# Nanobody mutations at the surface of a NifU N-terminal domain

A phenylalanine projecting from a helix was the landmark of the site, its ring within reach of all three of the nanobody's binding loops (CDRs). It belonged to the target, a NIF system FeS cluster assembly NifU N-terminal domain-containing protein from the Patescibacteria group. All structures and binding effects described here were computed, not measured.

Target sequence: MADVDKWVYSNIVKDHFMHPRGFLVGAPKEGEFDAEGEVGSPACGDIIRIWIKVDKATDRIKDIKWQTWGCATAIASASAFVEMIMKNGDMKIDEALKITPTEIAEYLGGLPSRKFHCSILADKAFKKAAENYRANQ

Starting nanobody sequence: EVQLVESGGGLVQAGGSLRLSCAASGFTSDDYMSGWYRQAPGKQRVVVASILPNGGTAYANSVKGRFTISRDNAKNTVYLQMNSLKPEDTAVYYCARWEFHGETLTESWGQGTQVTVSS

This is the structural model for those sequences.
Amino acid sequence: MADVDKWVYSNIVKDHFMHPRGFLVGAPKEGEFDAEGEVGSPACGDIIRIWIKVDKATDRIKDIKWQTWGCATAIASASAFVEMIMKNGDMKIDEALKITPTEIAEYLGGLPSRKFHCSILADKAFKKAAENYRANQ
Amino acid sequence: EVQLVESGGGLVQAGGSLRLSCAASGFTSDDYMSGWYRQAPGKQRVVVASILPNGGTAYANSVKGRFTISRDNAKNTVYLQMNSLKPEDTAVYYCARWEFHGETLTESWGQGTQVTVSS
């Protein structure tokens, strides 16, 4: 039986779904990024992967991209997270690590509680990318 | 309302190929995301491939290079070309679709199609 699930989202969610910020088309080129993090959700089977490019001298995020194999809310959450990091100029890794899943959901104008895990995936994938970057310094 | 019907599953020997189809019917739009998920017996359902509204594609590492997601919007159909199949690819394959109608996000799932890869 087909499963249709409908609810009302903010215009912010719709914008990020239709015009995702930071989606990586295709595969990363050799040397394009410094680290990668990938996490999956046991709740829905969605996976998100995040790549970061870091300025070694300042620890600032020069570029951040993602791919997700998941629902529209996962796209919107990853897009919002990247926008929060990049909108006002480069952010240091430690500053970006302070962004919480609740803040991502609030940035989107709220998410239904059953979709809150999508904001958790973006946060966790970035944390993994940051950990991997620092392990290789 | 959008309904999804998967087809193209079946039994195939390892190394073989199958092409799955996901036909959408009802009131649809070209501005959608679709994904293929699979669920093996006793395992969680996991995503293997997706295609975004802008046409961008992404693949799980376990299928990258072997599977290709594509679409034909004139036929309202999304495909999964599966090459070099392995017994580990044995699963029920589901398609899913997300699209906005106004401010409402519609999430649709098909009923699944069985893929069995024999060694």

Residues were numbered sequentially along each chain, without an antibody numbering scheme. In the starting model, that phenylalanine, target F17, met nanobody M33, P53 and F100. CDR3 also ran alongside the target's N-terminal segment, while CDR2 and the adjoining framework lay against target W69. Each mutant was made from and compared with the current lead, initially the starting nanobody.

## 1. L to D at position 52

The mutation of L to D at position 52 was predicted to diminish binding severely. In CDR2, L52 had rested against target F23 and I75. The mutant could not be placed on the target reliably, so its contacts were unknown, but a carboxylate would probably be costly to bury against such nonpolar partners. L52 was retained.

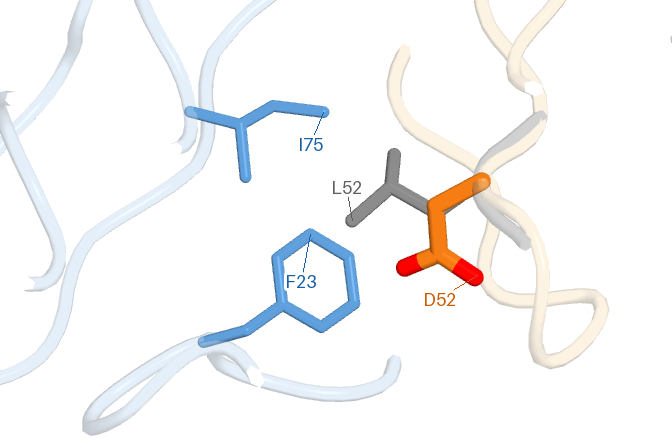
L to D at position 52, with the mutant overlaid on the earlier pose, the old side chain in gray, the new in orange, and target F23 and I75 in blue. In every panel, a dashed line is a polar contact in that particular model; the text counts only contacts that most of the models share.

## 2. E to N at position 103

Changing E to N at position 103 was predicted to boost binding. Both residues paired their CDR3 backbone with that of target Y9, but N103 added hydrogen bonds to the Y9 backbone and to target N11. An amide can donate hydrogen bonds as well as accept them, which plausibly suited this polar niche better than a carboxylate. Elsewhere, nanobody T104 lost contact with target K6, and nanobody E107 was no longer near the like charge of target D5. This mutant became the current lead.

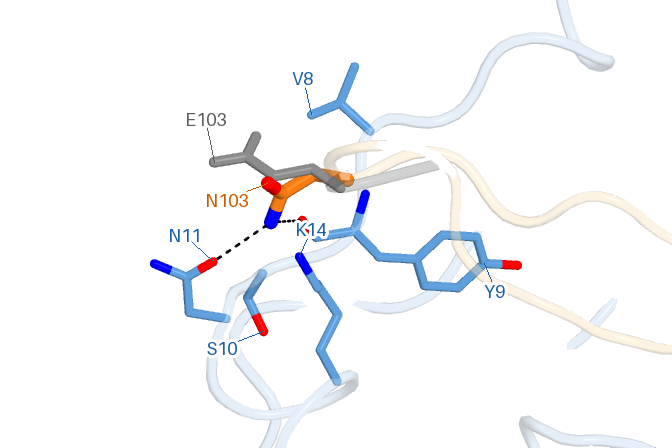
E to N at position 103, beside target V8, Y9, S10, N11 and K14.

## 3. Y to L at position 59

With Y to L at position 59, predicted binding was essentially unchanged. The backbone of Y59 in CDR2 had formed a hydrogen bond to target W69, whereas L59 only grazed W69 and target R49. Neither that bond nor the aromatic ring appeared decisive, and the current lead kept Y59.

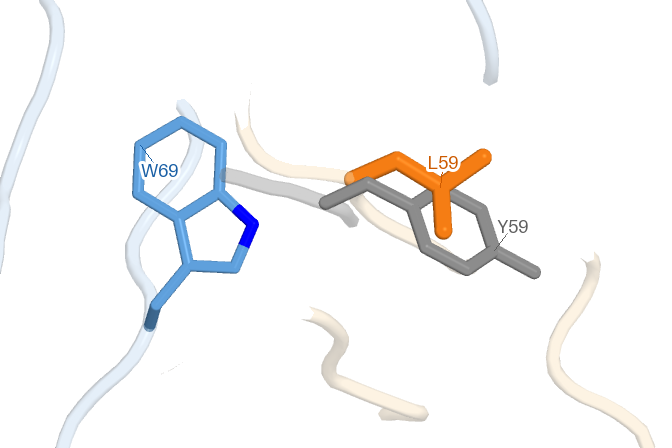
Y to L at position 59, next to target W69.

## 4. S to A at position 34

The mutant carrying S to A at position 34 was predicted to bind about as tightly as the current lead. Neither version of this CDR1 residue made a persistent target contact, so the hydroxyl probably offered little to the interface. Nanobody V47 lost its contact with target D46 at no evident cost. The mutation was not adopted.

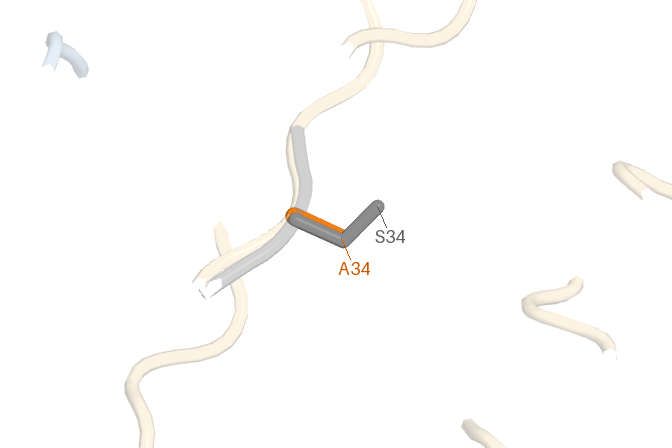
S to A at position 34, with no target residue near enough to be drawn.

## 5. N to G at position 103

Mutating N to G at position 103 was predicted to destabilize the complex. Glycine preserved the backbone pairing with target Y9 but gave up the additional hydrogen bonds to Y9 and target N11. Nanobody Y37 and V47 also lost their contacts with target D46. The missing amide was a likely cause, perhaps compounded by a more flexible loop, and N103 stayed.

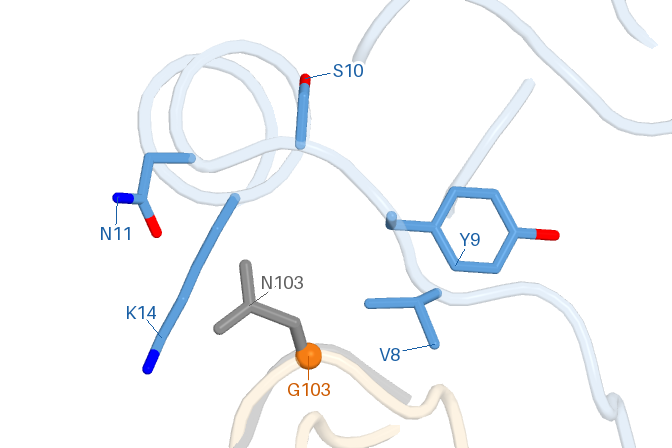
N to G at position 103, shown with target Y9, N11 and their neighbours.

## 6. P to L at position 53

With P to L at position 53, the nanobody was predicted to bind more weakly. In the current lead, this CDR2 proline touched target F17 and M18, while leucine reached only M18. The compact ring may have fitted the helix surface better while also holding the loop in shape. Proline was kept.

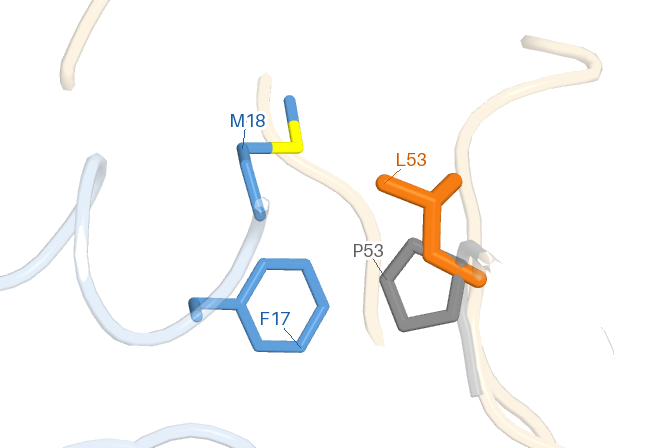
P to L at position 53, beside target F17 and M18.

## 7. D to W at position 31

The mutation of D to W at position 31 was predicted to diminish binding. This CDR1 residue lay against target M18 before and after, so the large indole gained no new partner. Contact between nanobody V47 and target D46 disappeared, but that had also happened harmlessly in the position 34 mutant. The contacts therefore left the decline unexplained, and the mutation was set aside.

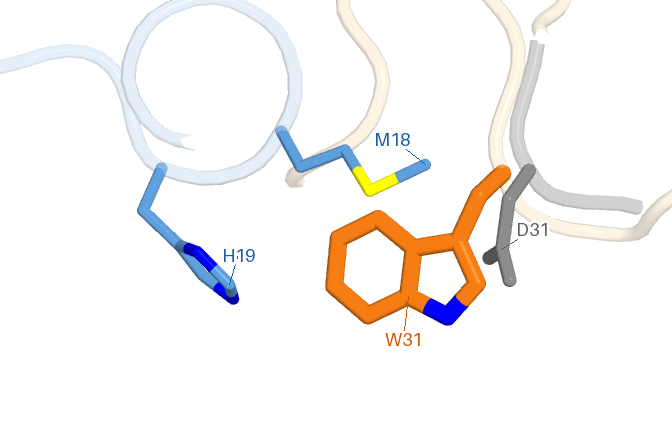
D to W at position 31, near target M18 and H19.

## 8. D to T at position 31

Changing D to T at position 31 had no appreciable effect on predicted binding. Threonine maintained the contact with target M18, although nanobody P53 parted from M18 and nanobody V47 from target D46. A negative charge thus seemed unnecessary here, and modest size may have mattered more. The current lead retained D31.

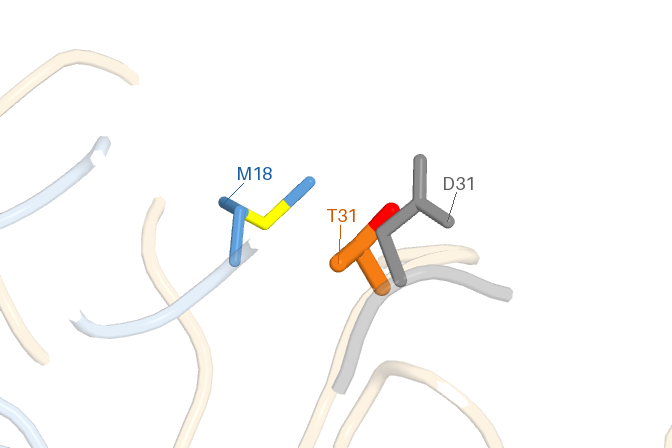
D to T at position 31, next to target M18.

## 9. S to N at position 50

The complex was predicted to be about equally stable after the mutation of S to N at position 50. Like serine, asparagine at this CDR2 position lay against target W69, and it added a hydrogen bond to the backbone of target T68. Meanwhile, nanobody V47 lost its backbone pairing with target G45 and its contact with target D46. Gains and losses may have cancelled, and S50 remained.

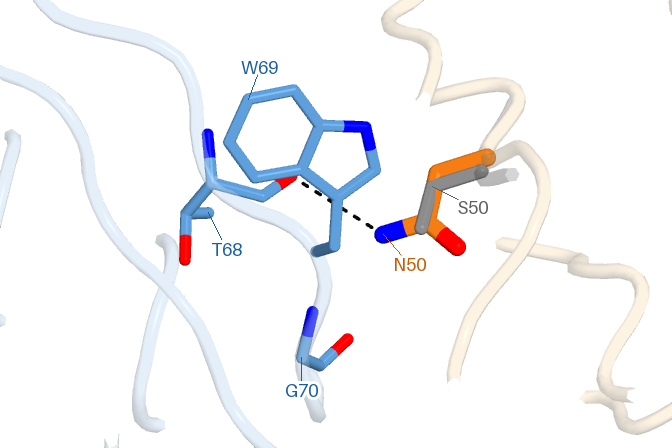
S to N at position 50, alongside target T68, W69 and G70.

## 10. L to W at position 105

Mutating L to W at position 105 was predicted to destabilize the complex greatly. L105 in CDR3 had nestled against target Y9 and A72. Tryptophan kept both partners and added packing and a backbone hydrogen bond with target W7. Nanobody T104 regained target K6, while nanobody E107 again approached the like charge of target D5.

The bulkier ring may have forced an unfavourable arrangement of the loop and the target's N-terminal segment, although the contacts alone did not account for so large a penalty. L105 was retained.

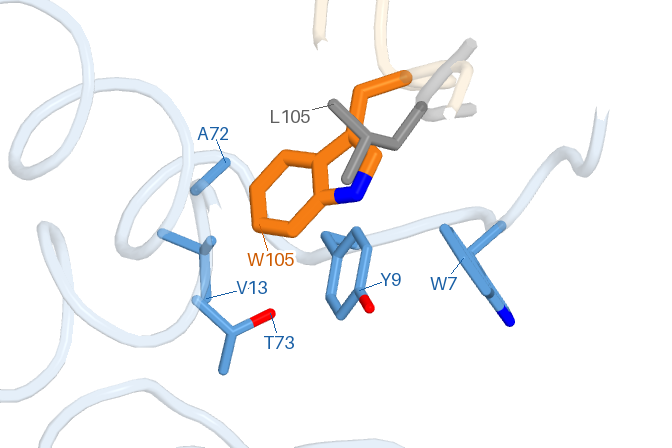
L to W at position 105, among target W7, Y9, V13, A72 and T73.

## 11. N to S at position 103

The mutant with N to S at position 103 was predicted to bind more weakly. Serine kept only the backbone pairing with target Y9, losing the further hydrogen bonds to Y9 and target N11. Its hydroxyl probably lacked the reach and geometry of the amide. Glutamate, glycine and serine had all missed these bonds and all fared worse than asparagine, which stayed in the current lead.

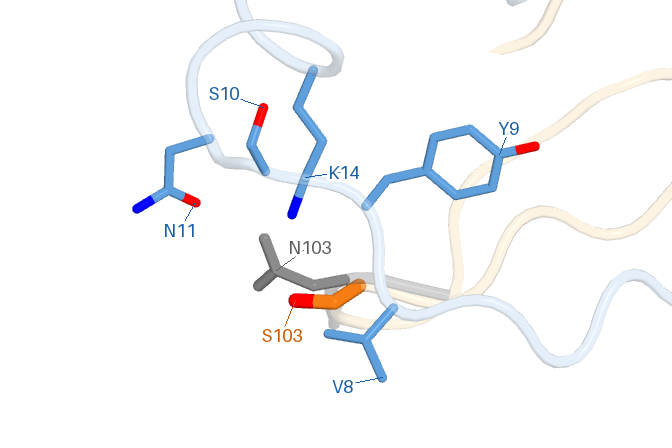
N to S at position 103, with target V8, Y9, S10, N11 and K14.

## 12. N to G at position 54

Predicted binding held steady with N to G at position 54. N54 in CDR2 had merely brushed target P20, and glycine made no lasting target contact. The side chain seemed peripheral to the interface, and the mutation was not carried forward.

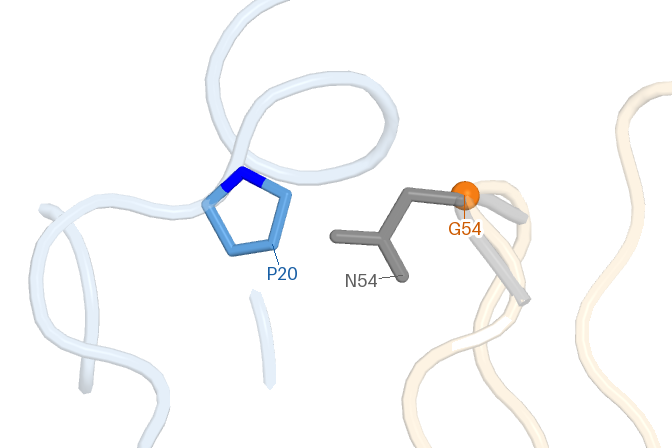
N to G at position 54, near target P20.

## 13. F to L at position 100

Changing F to L at position 100 was predicted to diminish binding sharply. The CDR3 phenylalanine had packed against target Y9, K14 and F17, whereas leucine exchanged Y9 for target M18. Nanobody N103 lost its extra bond to the Y9 backbone and gained one to K14. In addition, nanobody E107 came near target D5, and nanobody V47 lost target G45 and D46.

The broad, flat ring probably bridged the aromatic Y9 and F17 and helped to position the loop, a role that hydrophobicity alone did not seem to fill. F100 was kept.

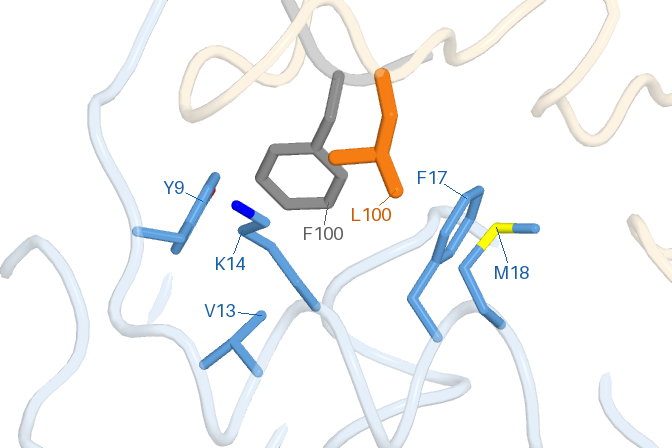
F to L at position 100, among target Y9, V13, K14, F17 and M18.

## 14. Y to F at position 32

The mutation of Y to F at position 32 was predicted to leave binding much as it was. Either ring at this CDR1 position made only glancing contact with target F17, suggesting little role for the hydroxyl. The current lead kept Y32.

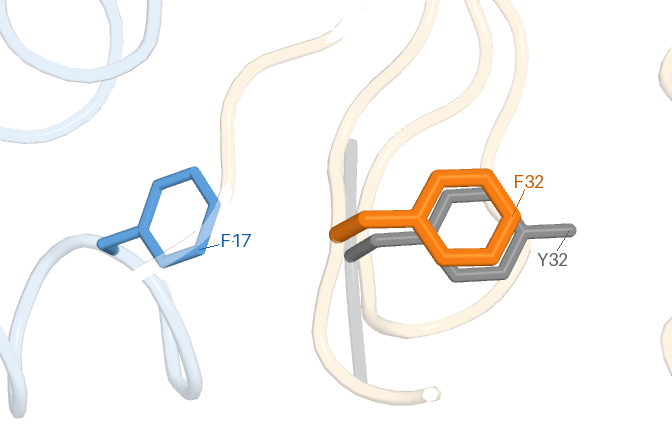
Y to F at position 32, near target F17.

## 15. M to A at position 33

With M to A at position 33, the nanobody was predicted to bind more tightly. M33 in CDR1 had contacted target F17, G70 and I75, while alanine touched only F17. Losing contacts did not itself explain the gain, but the long methionine may have crowded the interface, with a methyl group letting its neighbours settle more comfortably. This mutant, which also carried N103, became the current lead.

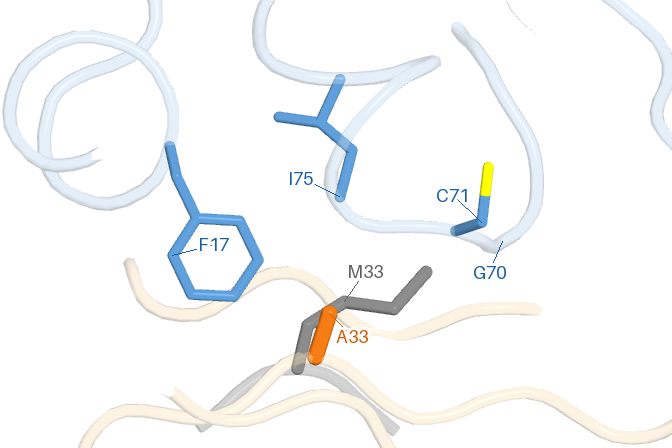
M to A at position 33, with target F17, G70, C71 and I75.

## 16. Y to F at position 32, alongside A33

Repeated in the A33 background, Y to F at position 32 was predicted to neither stabilize nor destabilize the complex appreciably. Both rings again only skimmed target F17, so shrinking the adjacent residue had apparently given this position no greater role. Y32 remained.

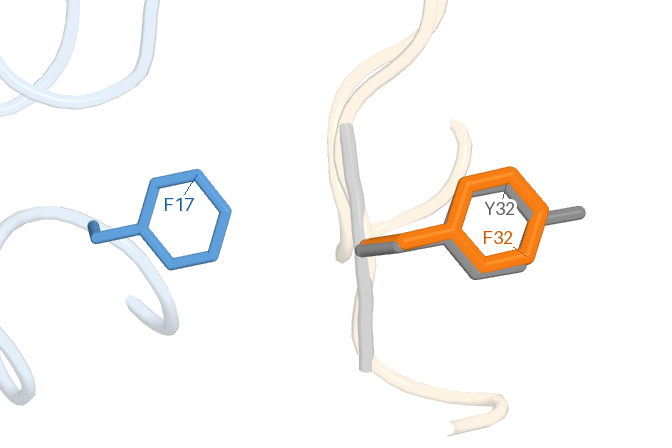
Y to F at position 32, shown with target F17.

## The resulting design and the preferences of the site

The best design overall combined E to N at position 103 with M to A at position 33. It was predicted to bind far more tightly than the starting nanobody, although its interface was modelled with only moderate confidence.

Final nanobody sequence: EVQLVESGGGLVQAGGSLRLSCAASGFTSDDYASGWYRQAPGKQRVVVASILPNGGTAYANSVKGRFTISRDNAKNTVYLQMNSLKPEDTAVYYCARWEFHGNTLTESWGQGTQVTVSS

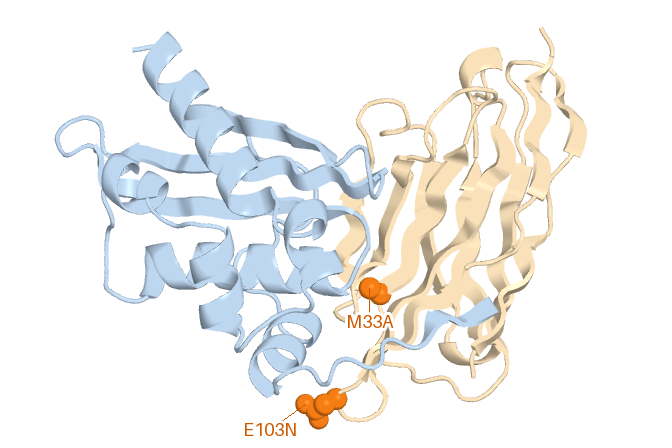
The whole final complex, with the target in pale blue, the nanobody in pale orange and the side chains that differ from the start as orange spheres.

In CDR3, the predictions favoured an aromatic F100 against target Y9, V13, K14 and F17, an amide at position 103 to bond with target Y9 and N11, and a medium-sized aliphatic L105 against target Y9 and A72. In the other loops, they favoured a small A33 and a compact P53 beside target F17, with a nonpolar L52 against target F23, W66 and I75. Nanobody Y37, V47, A58, N61, W98 and E107 also made contacts in the final model, but their preferences were untested. Positions 32, 34, 50, 54 and 59 tolerated the substitutions tried without benefit, as position 31 did threonine.

The predictions argued most strongly against aspartate at position 52, leucine at 100 and tryptophan at 105. They also disfavoured tryptophan at 31, methionine at 33, leucine at 53 and loss of the amide at 103. Overall, they favoured side chains matched in size and polarity to their patch of the target over those that simply touched more of it.